User: An arginine stands out on an exposed strand of my target, the bacterial [ribosomal protein bS18]-alanine N-acetyltransferase. How does my minibinder meet that site?

Target: MNIRASEETDLARILQIENSVFQNSAWTRAMISDELTLNVDRKTWVIDSNKELVGYCMLRYGPNEVHLVNMAVDPSLQKMGIGKKLLIHFLDNIPKYSSAYLEVKRGNFPAIKLYLNAGFKDISIREGYYPDGEDAIVMCLNK

Starting binder: MIRVREDFYLDLGDVRVRLIADDDEYVGFEATDPRDPTRVIREYFRKAAGITKEEAARADAEYVARGAPEYYRA

Co-folded model of the target and the binder:
Amino acid sequence: MNIRASEETDLARILQIENSVFQNSAWTRAMISDELTLNVDRKTWVIDSNKELVGYCMLRYGPNEVHLVNMAVDPSLQKMGIGKKLLIHFLDNIPKYSSAYLEVKRGNFPAIKLYLNAGFKDISIREGYYPDGEDAIVMCLNK
Amino acid sequence: MIRVREDFYLDLGDVRVRLIADDDEYVGFEATDPRDPTRVIREYFRKAAGITKEEAARADAEYVARGAPEYYRA
């Protein structure tokens, strides 16, 4: 497996995974395309397996902080530690003395466990954050 | 800049922040988006995380002021 920066040609495959994982909650093509735009304030890491993109994580940068704004793994490969590999890579590649933040559905226990194991801490609850009315758990990791 | 009374008012595009909870575990704020006053963002910050009341109010207000596109998913 190989982790690399995203390329504009990755859009179609990322959308396929996005729609498969999130279904009715998937970001639009325009939203994904915007996140893949080359800009100093954002980065997308992708992971390839057998020359096929199988996962991604999307980041936004601010002064001394990084936000994990989207993350998904091809459902057929989700028990292979791909999410963990992406997460470790992301954390290894953020600036020293930065804080990493994310929002995750309160009921998404597998994702919450993944983030806790990586050193994230639960810092707040954002009420009704998601369109379905579910709360978000806000998590933070300080480097 | 955070202006602290019962109502917190921040110079972040007229975002209004109100203290709504202050118990043993949490400090909670309600922030109103000036571009959509029907959208109310309530966030409850864990005191064990070490955040001060002022820092929590600012964090909630800054989130609202950014006008986040919809929601982030990790």

Advisor: That is the target's Arg126, which forms a salt bridge with binder Glu43. The binder's third strand pairs with the target's backbone from Ile123 to Glu127, while its tail, Tyr71 to Ala74, reaches among target Phe22, Trp27, Glu103 and Tyr130. All structures and binding effects here are computed, not measured, and may be mistaken.

User: What does R46Q do?

Advisor: The predicted effect is negative. On the binder's third strand, glutamine keeps the backbone hydrogen bond to target Ile123 but loses arginine's salt bridge with Asp122, suggesting that the charge matters.

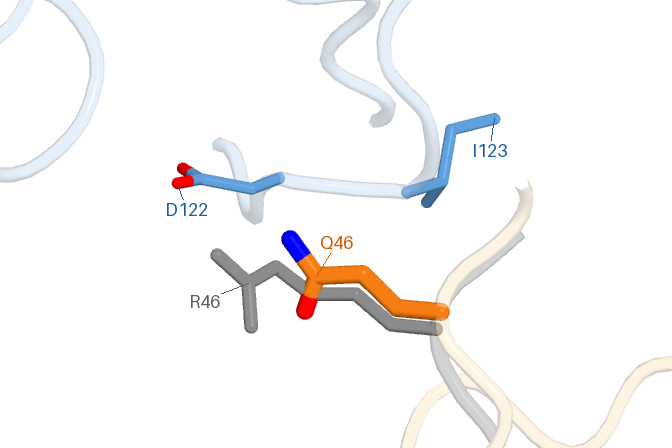
R46Q beside target Asp122 and Ile123, with the old side chain gray, the new one orange and target residues blue. Here and below, any dashes link polar atoms that lie close in one sampled model; the text goes by what most predictions agree on, which may be fewer bonds.

User: And E43W, on the same strand?

Advisor: This variant is a far poorer predicted binder. Tryptophan still touches target Arg126, but gives up the salt bridge and the hydrogen bond to Ser124. New contacts elsewhere, including a bridge from binder Asp60 to that arginine, apparently cannot compensate.

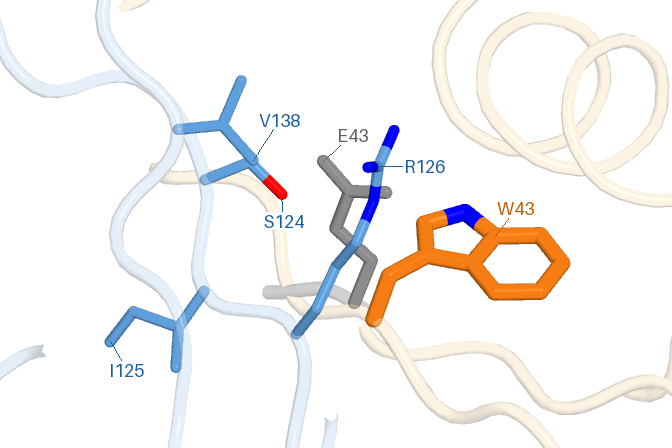
E43W with target Ser124, Ile125, Arg126 and Val138.

User: What about Y63F, in the binder's helix?

Advisor: It is more likely to bind, by the model, and becomes the running best. Without its hydroxyl, the ring stays against target Arg126 and Tyr129 and also meets His67. Binder Ile41 gains contact with target Tyr129, and binder Pro69 with target Trp27, so the benefit may come from closer packing overall.

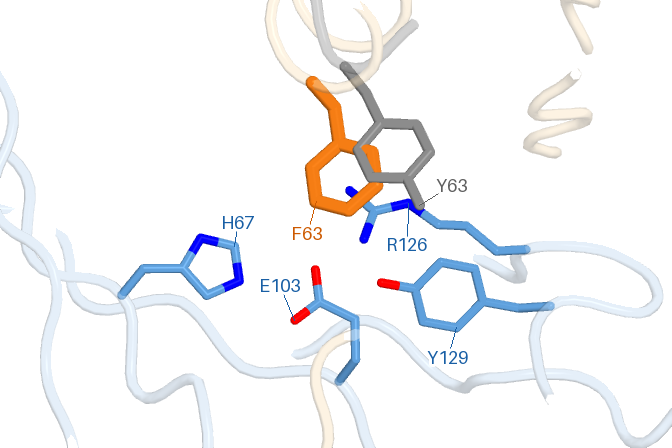
Y63F among target His67, Glu103, Arg126 and Tyr129.

User: Suppose Y26F, E43L, A68E and R73K are added together.

Advisor: The predicted effect is strongly negative, with no reliable placement of the binder. The variant removes Glu43's charge and replaces binder Arg73, which bridges to target Glu18 and lies against Phe22, Trp27 and Tyr130. Lysine lacks the flat guanidinium group that suits such rings, but no single substitution can be blamed.

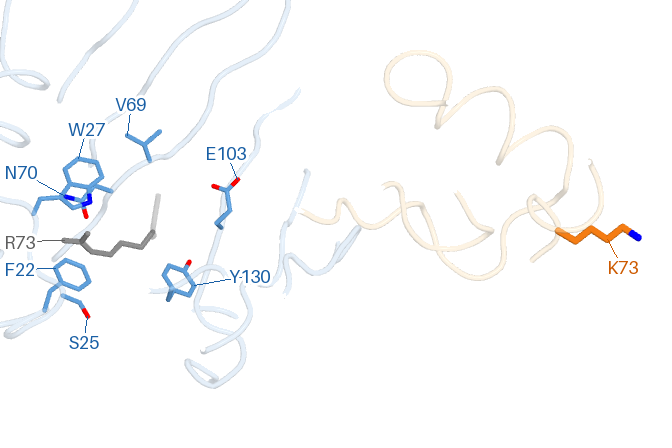
R73K, laid onto the earlier design's pose, near target Phe22, Trp27 and Tyr130.

User: How does F63H fare?

Advisor: It is a poorer predicted binder than the running best. Histidine gains a hydrogen bond to target Arg126 but loses contact with His67. Binder Ile41 also parts from target Tyr129, and binder Tyr71 from target Trp27. The lost packing probably outweighs the new bond.

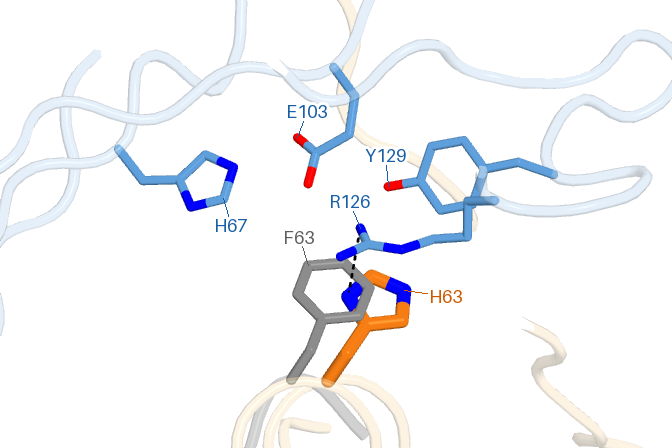
F63H with target His67, Glu103, Arg126 and Tyr129.

User: What happens with F63E, E70Y, Y71H and Y72R?

Advisor: The predicted effect is positive, and all four carry forward into the running best. Binder Glu63 trades ring contacts with target His67 and Tyr129 for a salt bridge to Arg126. In the tail, Tyr70 rests against target Trp27 and Met31, where glutamate only grazed the surface. Binder His71 stays against target Tyr129, Tyr130 and Pro131, hydrogen bonding to the backbone of Tyr129 instead of Ser25.

Binder Arg72 adds a salt bridge with target Glu103, although it sits near the like charge of Arg126. Better charge pairing and added packing are plausible reasons, but this variant cannot separate them.

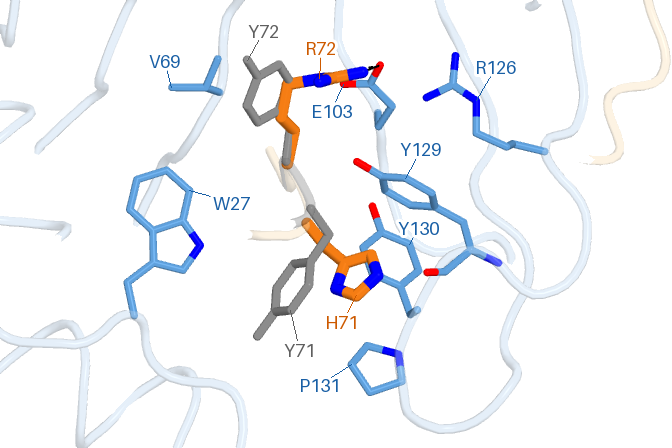
Y72R and Y71H among target Trp27, Glu103, Arg126, Tyr129 and Tyr130.

User: Back on the strand, what does R46K do?

Advisor: Predicted binding is essentially unchanged, and the running best keeps Arg46. Lysine preserves the salt bridge to target Asp122 and the backbone bond to Ile123, so either positive side chain seems to serve.

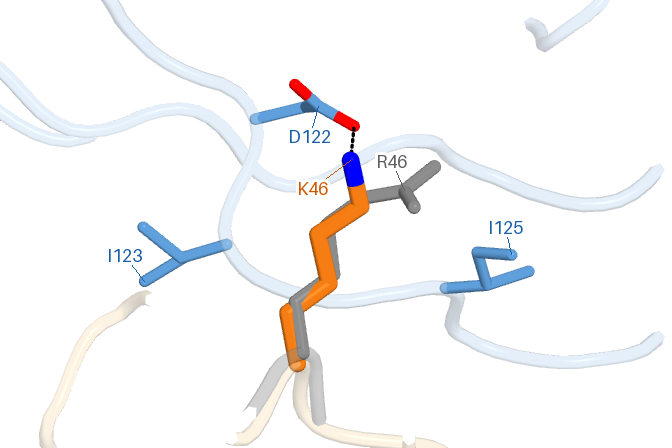
R46K beside target Asp122, Ile123 and Ile125.

User: And A74R, at the binder's tip?

Advisor: By the model, this variant is less likely to bind. Alanine nestles against target Leu68, Leu102 and Tyr115, with a backbone hydrogen bond to Glu103. Arginine loses these and touches target Phe22 instead, while binder His71 loses its bond to target Trp27. The niche seems ill suited to a long, charged side chain.

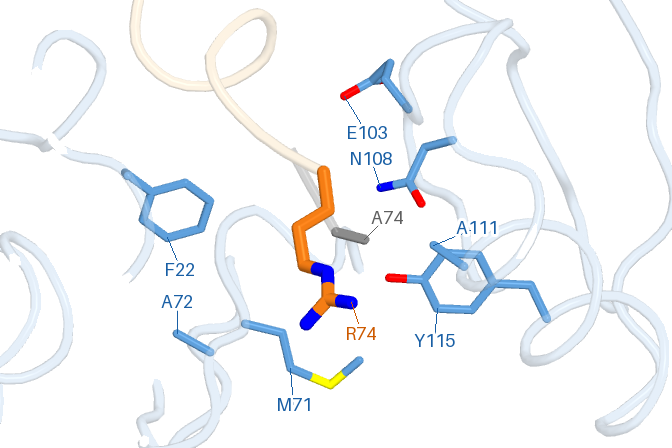
A74R with target Phe22, Glu103 and Tyr115.

User: What does R46E give?

Advisor: A much poorer predicted binder, with no dependable pose. Glutamate would put a negative charge beside target Asp122, where arginine forms a salt bridge. Repulsion fits the series: lysine is tolerated, neutral glutamine costs something and glutamate costs far more.

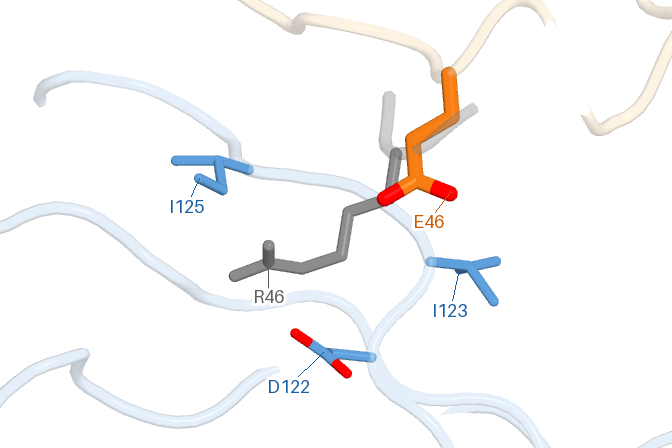
R46E near target Asp122, Ile123 and Ile125.

User: How about E43M, Y44L, H71V and R72V?

Advisor: Their predicted effect is strongly negative, and the new contacts are too uncertain to read. These nonpolar side chains cannot reproduce the salt bridges to target Arg126 and Glu103, or histidine's bond to the target's Tyr129 backbone. Binder Tyr44's ring, which lies against target Glu127, also goes. Any of these losses could contribute.

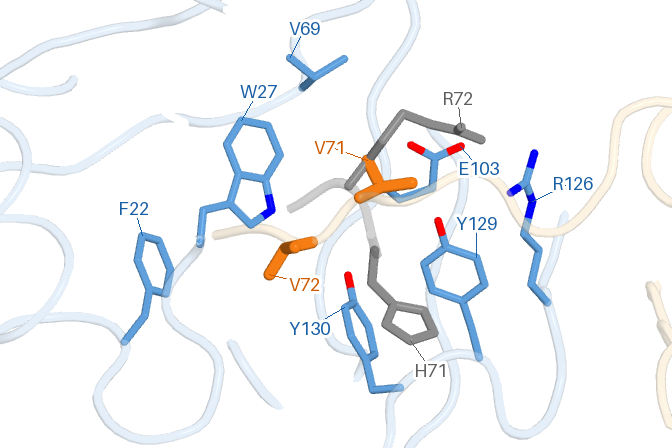
R72V and H71V with target Trp27, Glu103, Tyr129 and Tyr130.

User: And E43L, R72L, R73K and A74G?

Advisor: Binding is far less likely, by the model, which finds no convincing arrangement. The leucines remove the charges that binder Glu43 and Arg72 offer target Arg126 and Glu103. Lysine alters the group lying among the target's aromatic rings, and glycine drops the methyl beside target Leu68. Their separate costs are unknown.

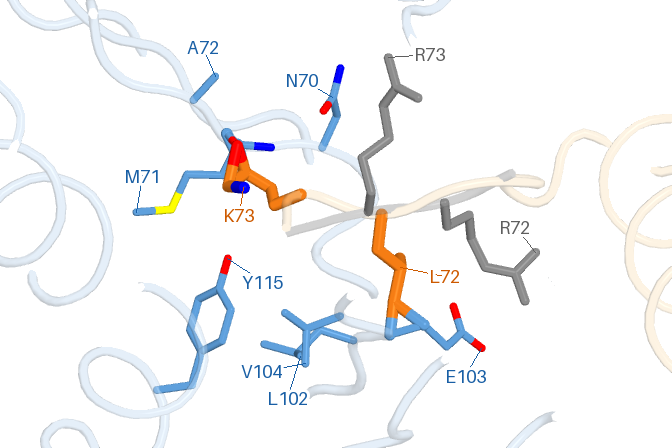
R73K and R72L near target Asn70, Met71, Glu103 and Tyr115.

User: What if the substitutions stay polar, with R42Q, E43Q, R46Q and R72E?

Advisor: The result is a far poorer predicted binder without a settled pose. The glutamines neutralize the strand's partners for target Glu127, Arg126 and Asp122, and binder Glu72 would face the like charge of target Glu103. Polarity alone appears insufficient.

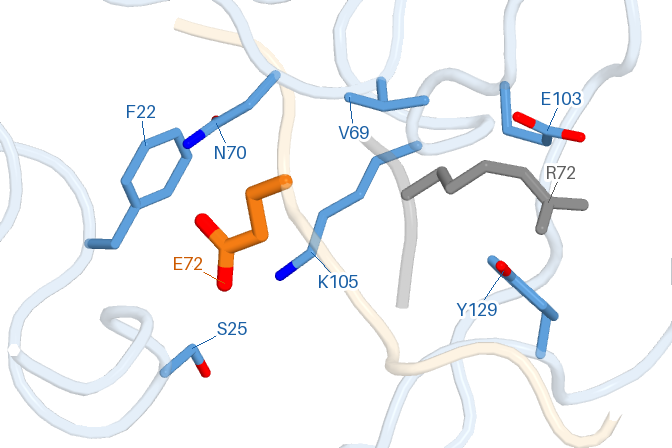
R72E, laid onto the earlier design's pose, with target Val69, Glu103 and Tyr129.

User: What comes of V40I, E63Y, Y70L and R72P?

Advisor: There is a large negative predicted effect. Binder position 40, in a loop, has no steady target contact either way. Binder Tyr63 hydrogen bonds to target Tyr129 but forfeits the bridge to Arg126, and binder Leu70 loses the contacts with target Trp27 and Met31. Binder Pro72 loses the bridge to target Glu103 and the backbone's bonds to Tyr129 and Tyr130. Proline's rigidity may distort the tail, though its share is not isolated.

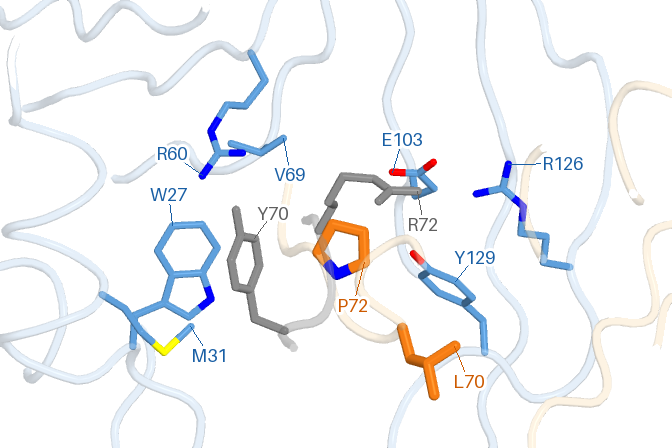
R72P and Y70L among target Trp27, Met31, Glu103 and Tyr129.

User: How do F45Y, E63R, R72L and R73T fare?

Advisor: The model makes this variant much less likely to bind and cannot place it reliably. Binder Arg63 might repel target Arg126, while the tail loses its partners for target Glu103 and Glu18. The effect of adding a hydroxyl to binder Phe45, beside target Ser124, is unclear.

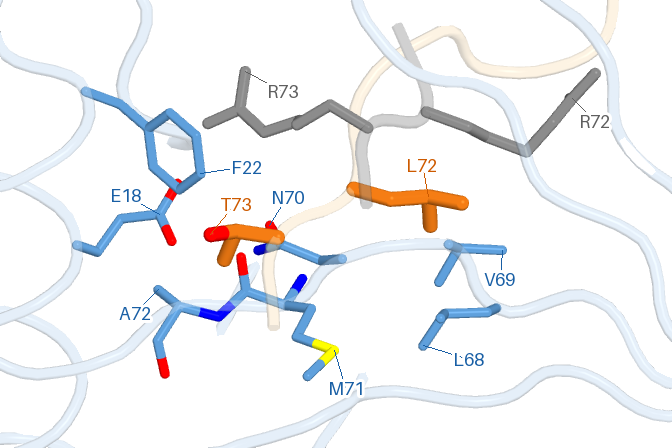
R73T and R72L, laid onto the earlier design's pose, near target Glu18, Phe22 and Val69.

User: What does R72V do alone?

Advisor: Its predicted effect is negative. Valine only brushes target Tyr129 and Tyr130, losing the backbone's hydrogen bonds to them and the salt bridge to Glu103. Binder Arg73 also loses its backbone bond to target Met71, and binder Ala74 its contact with target Leu102. Target Tyr129 gains other contacts, but arginine here seems to help seat the whole tail.

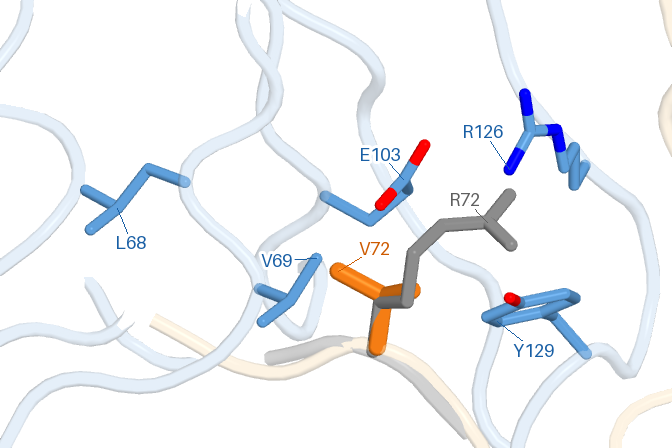
R72V with target Val69, Glu103, Arg126 and Tyr129.

User: And E43K, F45L, R72Y and A74S?

Advisor: That is a far poorer predicted binder, with no trustworthy pose. Binder Lys43 would face positive target Arg126, and binder Tyr72 cannot form a salt bridge with target Glu103. Leucine replaces the ring beside target Ser124, and serine brings a hydroxyl to the tip's largely nonpolar niche. Tyr72 is compatible with the starting pose, so it is unlikely to be the sole cause.

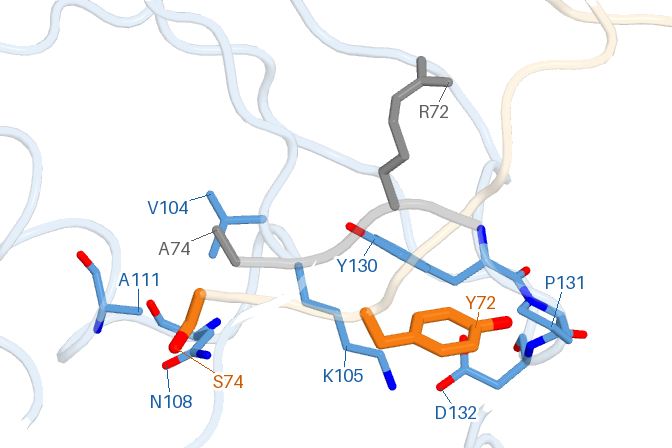
R72Y and A74S, laid onto the earlier design's pose, near target Val104, Asn108 and Tyr130.

User: What about E43L, Y44F, A49L and R73A?

Advisor: The predicted effect is strongly negative, leaving the binder's position uncertain. Alanine cannot reach target Glu18 or fill the aromatic site as binder Arg73 does, and binder Leu43 offers target Arg126 no charge. These are plausible causes, although Y44F beside target Glu127 and A49L beside target Ile123 may contribute.

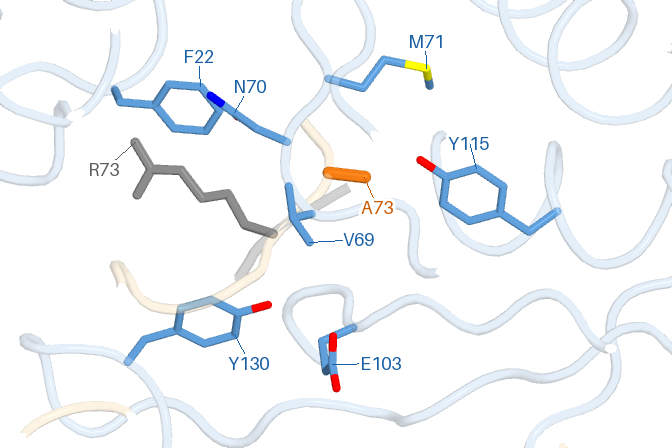
R73A among target Phe22, Val69, Asn70, Met71 and Tyr130.

User: Which design is best overall?

Advisor: The one carrying Y63E, E70Y, Y71H and Y72R relative to the start. It is a far better predicted binder than the starting design, with a confidently modelled interface.

Its sequence is: MIRVREDFYLDLGDVRVRLIADDDEYVGFEATDPRDPTRVIREYFRKAAGITKEEAARADAEEVARGAPYHRRA

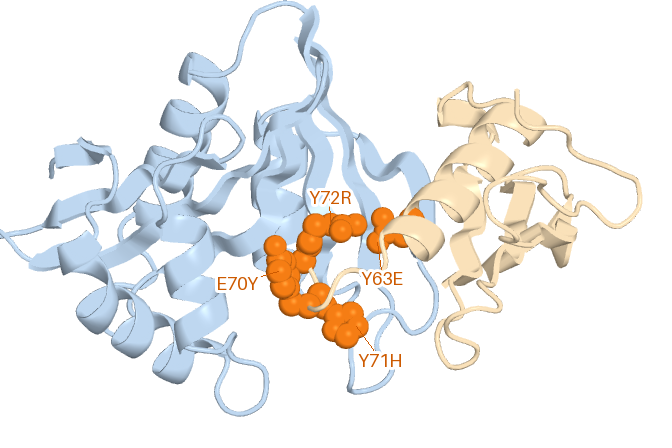
The final complex, with the target pale blue, the binder pale orange and side chains that differ from the start as orange spheres.

User: So what does this target want from a binder?

Advisor: The predictions favor a paired strand with matching charges: arginine or lysine at binder position 46 for target Asp122, and glutamate at 43 for target Ser124 and Arg126. Binder Arg42 complements target Glu127, though it is never changed alone.

In the tail, they favor Arg72 for target Glu103 and a small residue such as Ala74 at the tip. Binder Arg73 near target Glu18 and the aromatic rings, Tyr70 and His71 in the tail, and Glu63 on the helix also appear suitable, on the evidence of contacts and combined substitutions. With the original tail, phenylalanine at 63 is favored over tyrosine or histidine.

The predictions argue against neutralizing or reversing the charge at 46, putting tryptophan at 43, shortening Arg72 to valine, crowding the tip with arginine, or removing several salt bridges at once.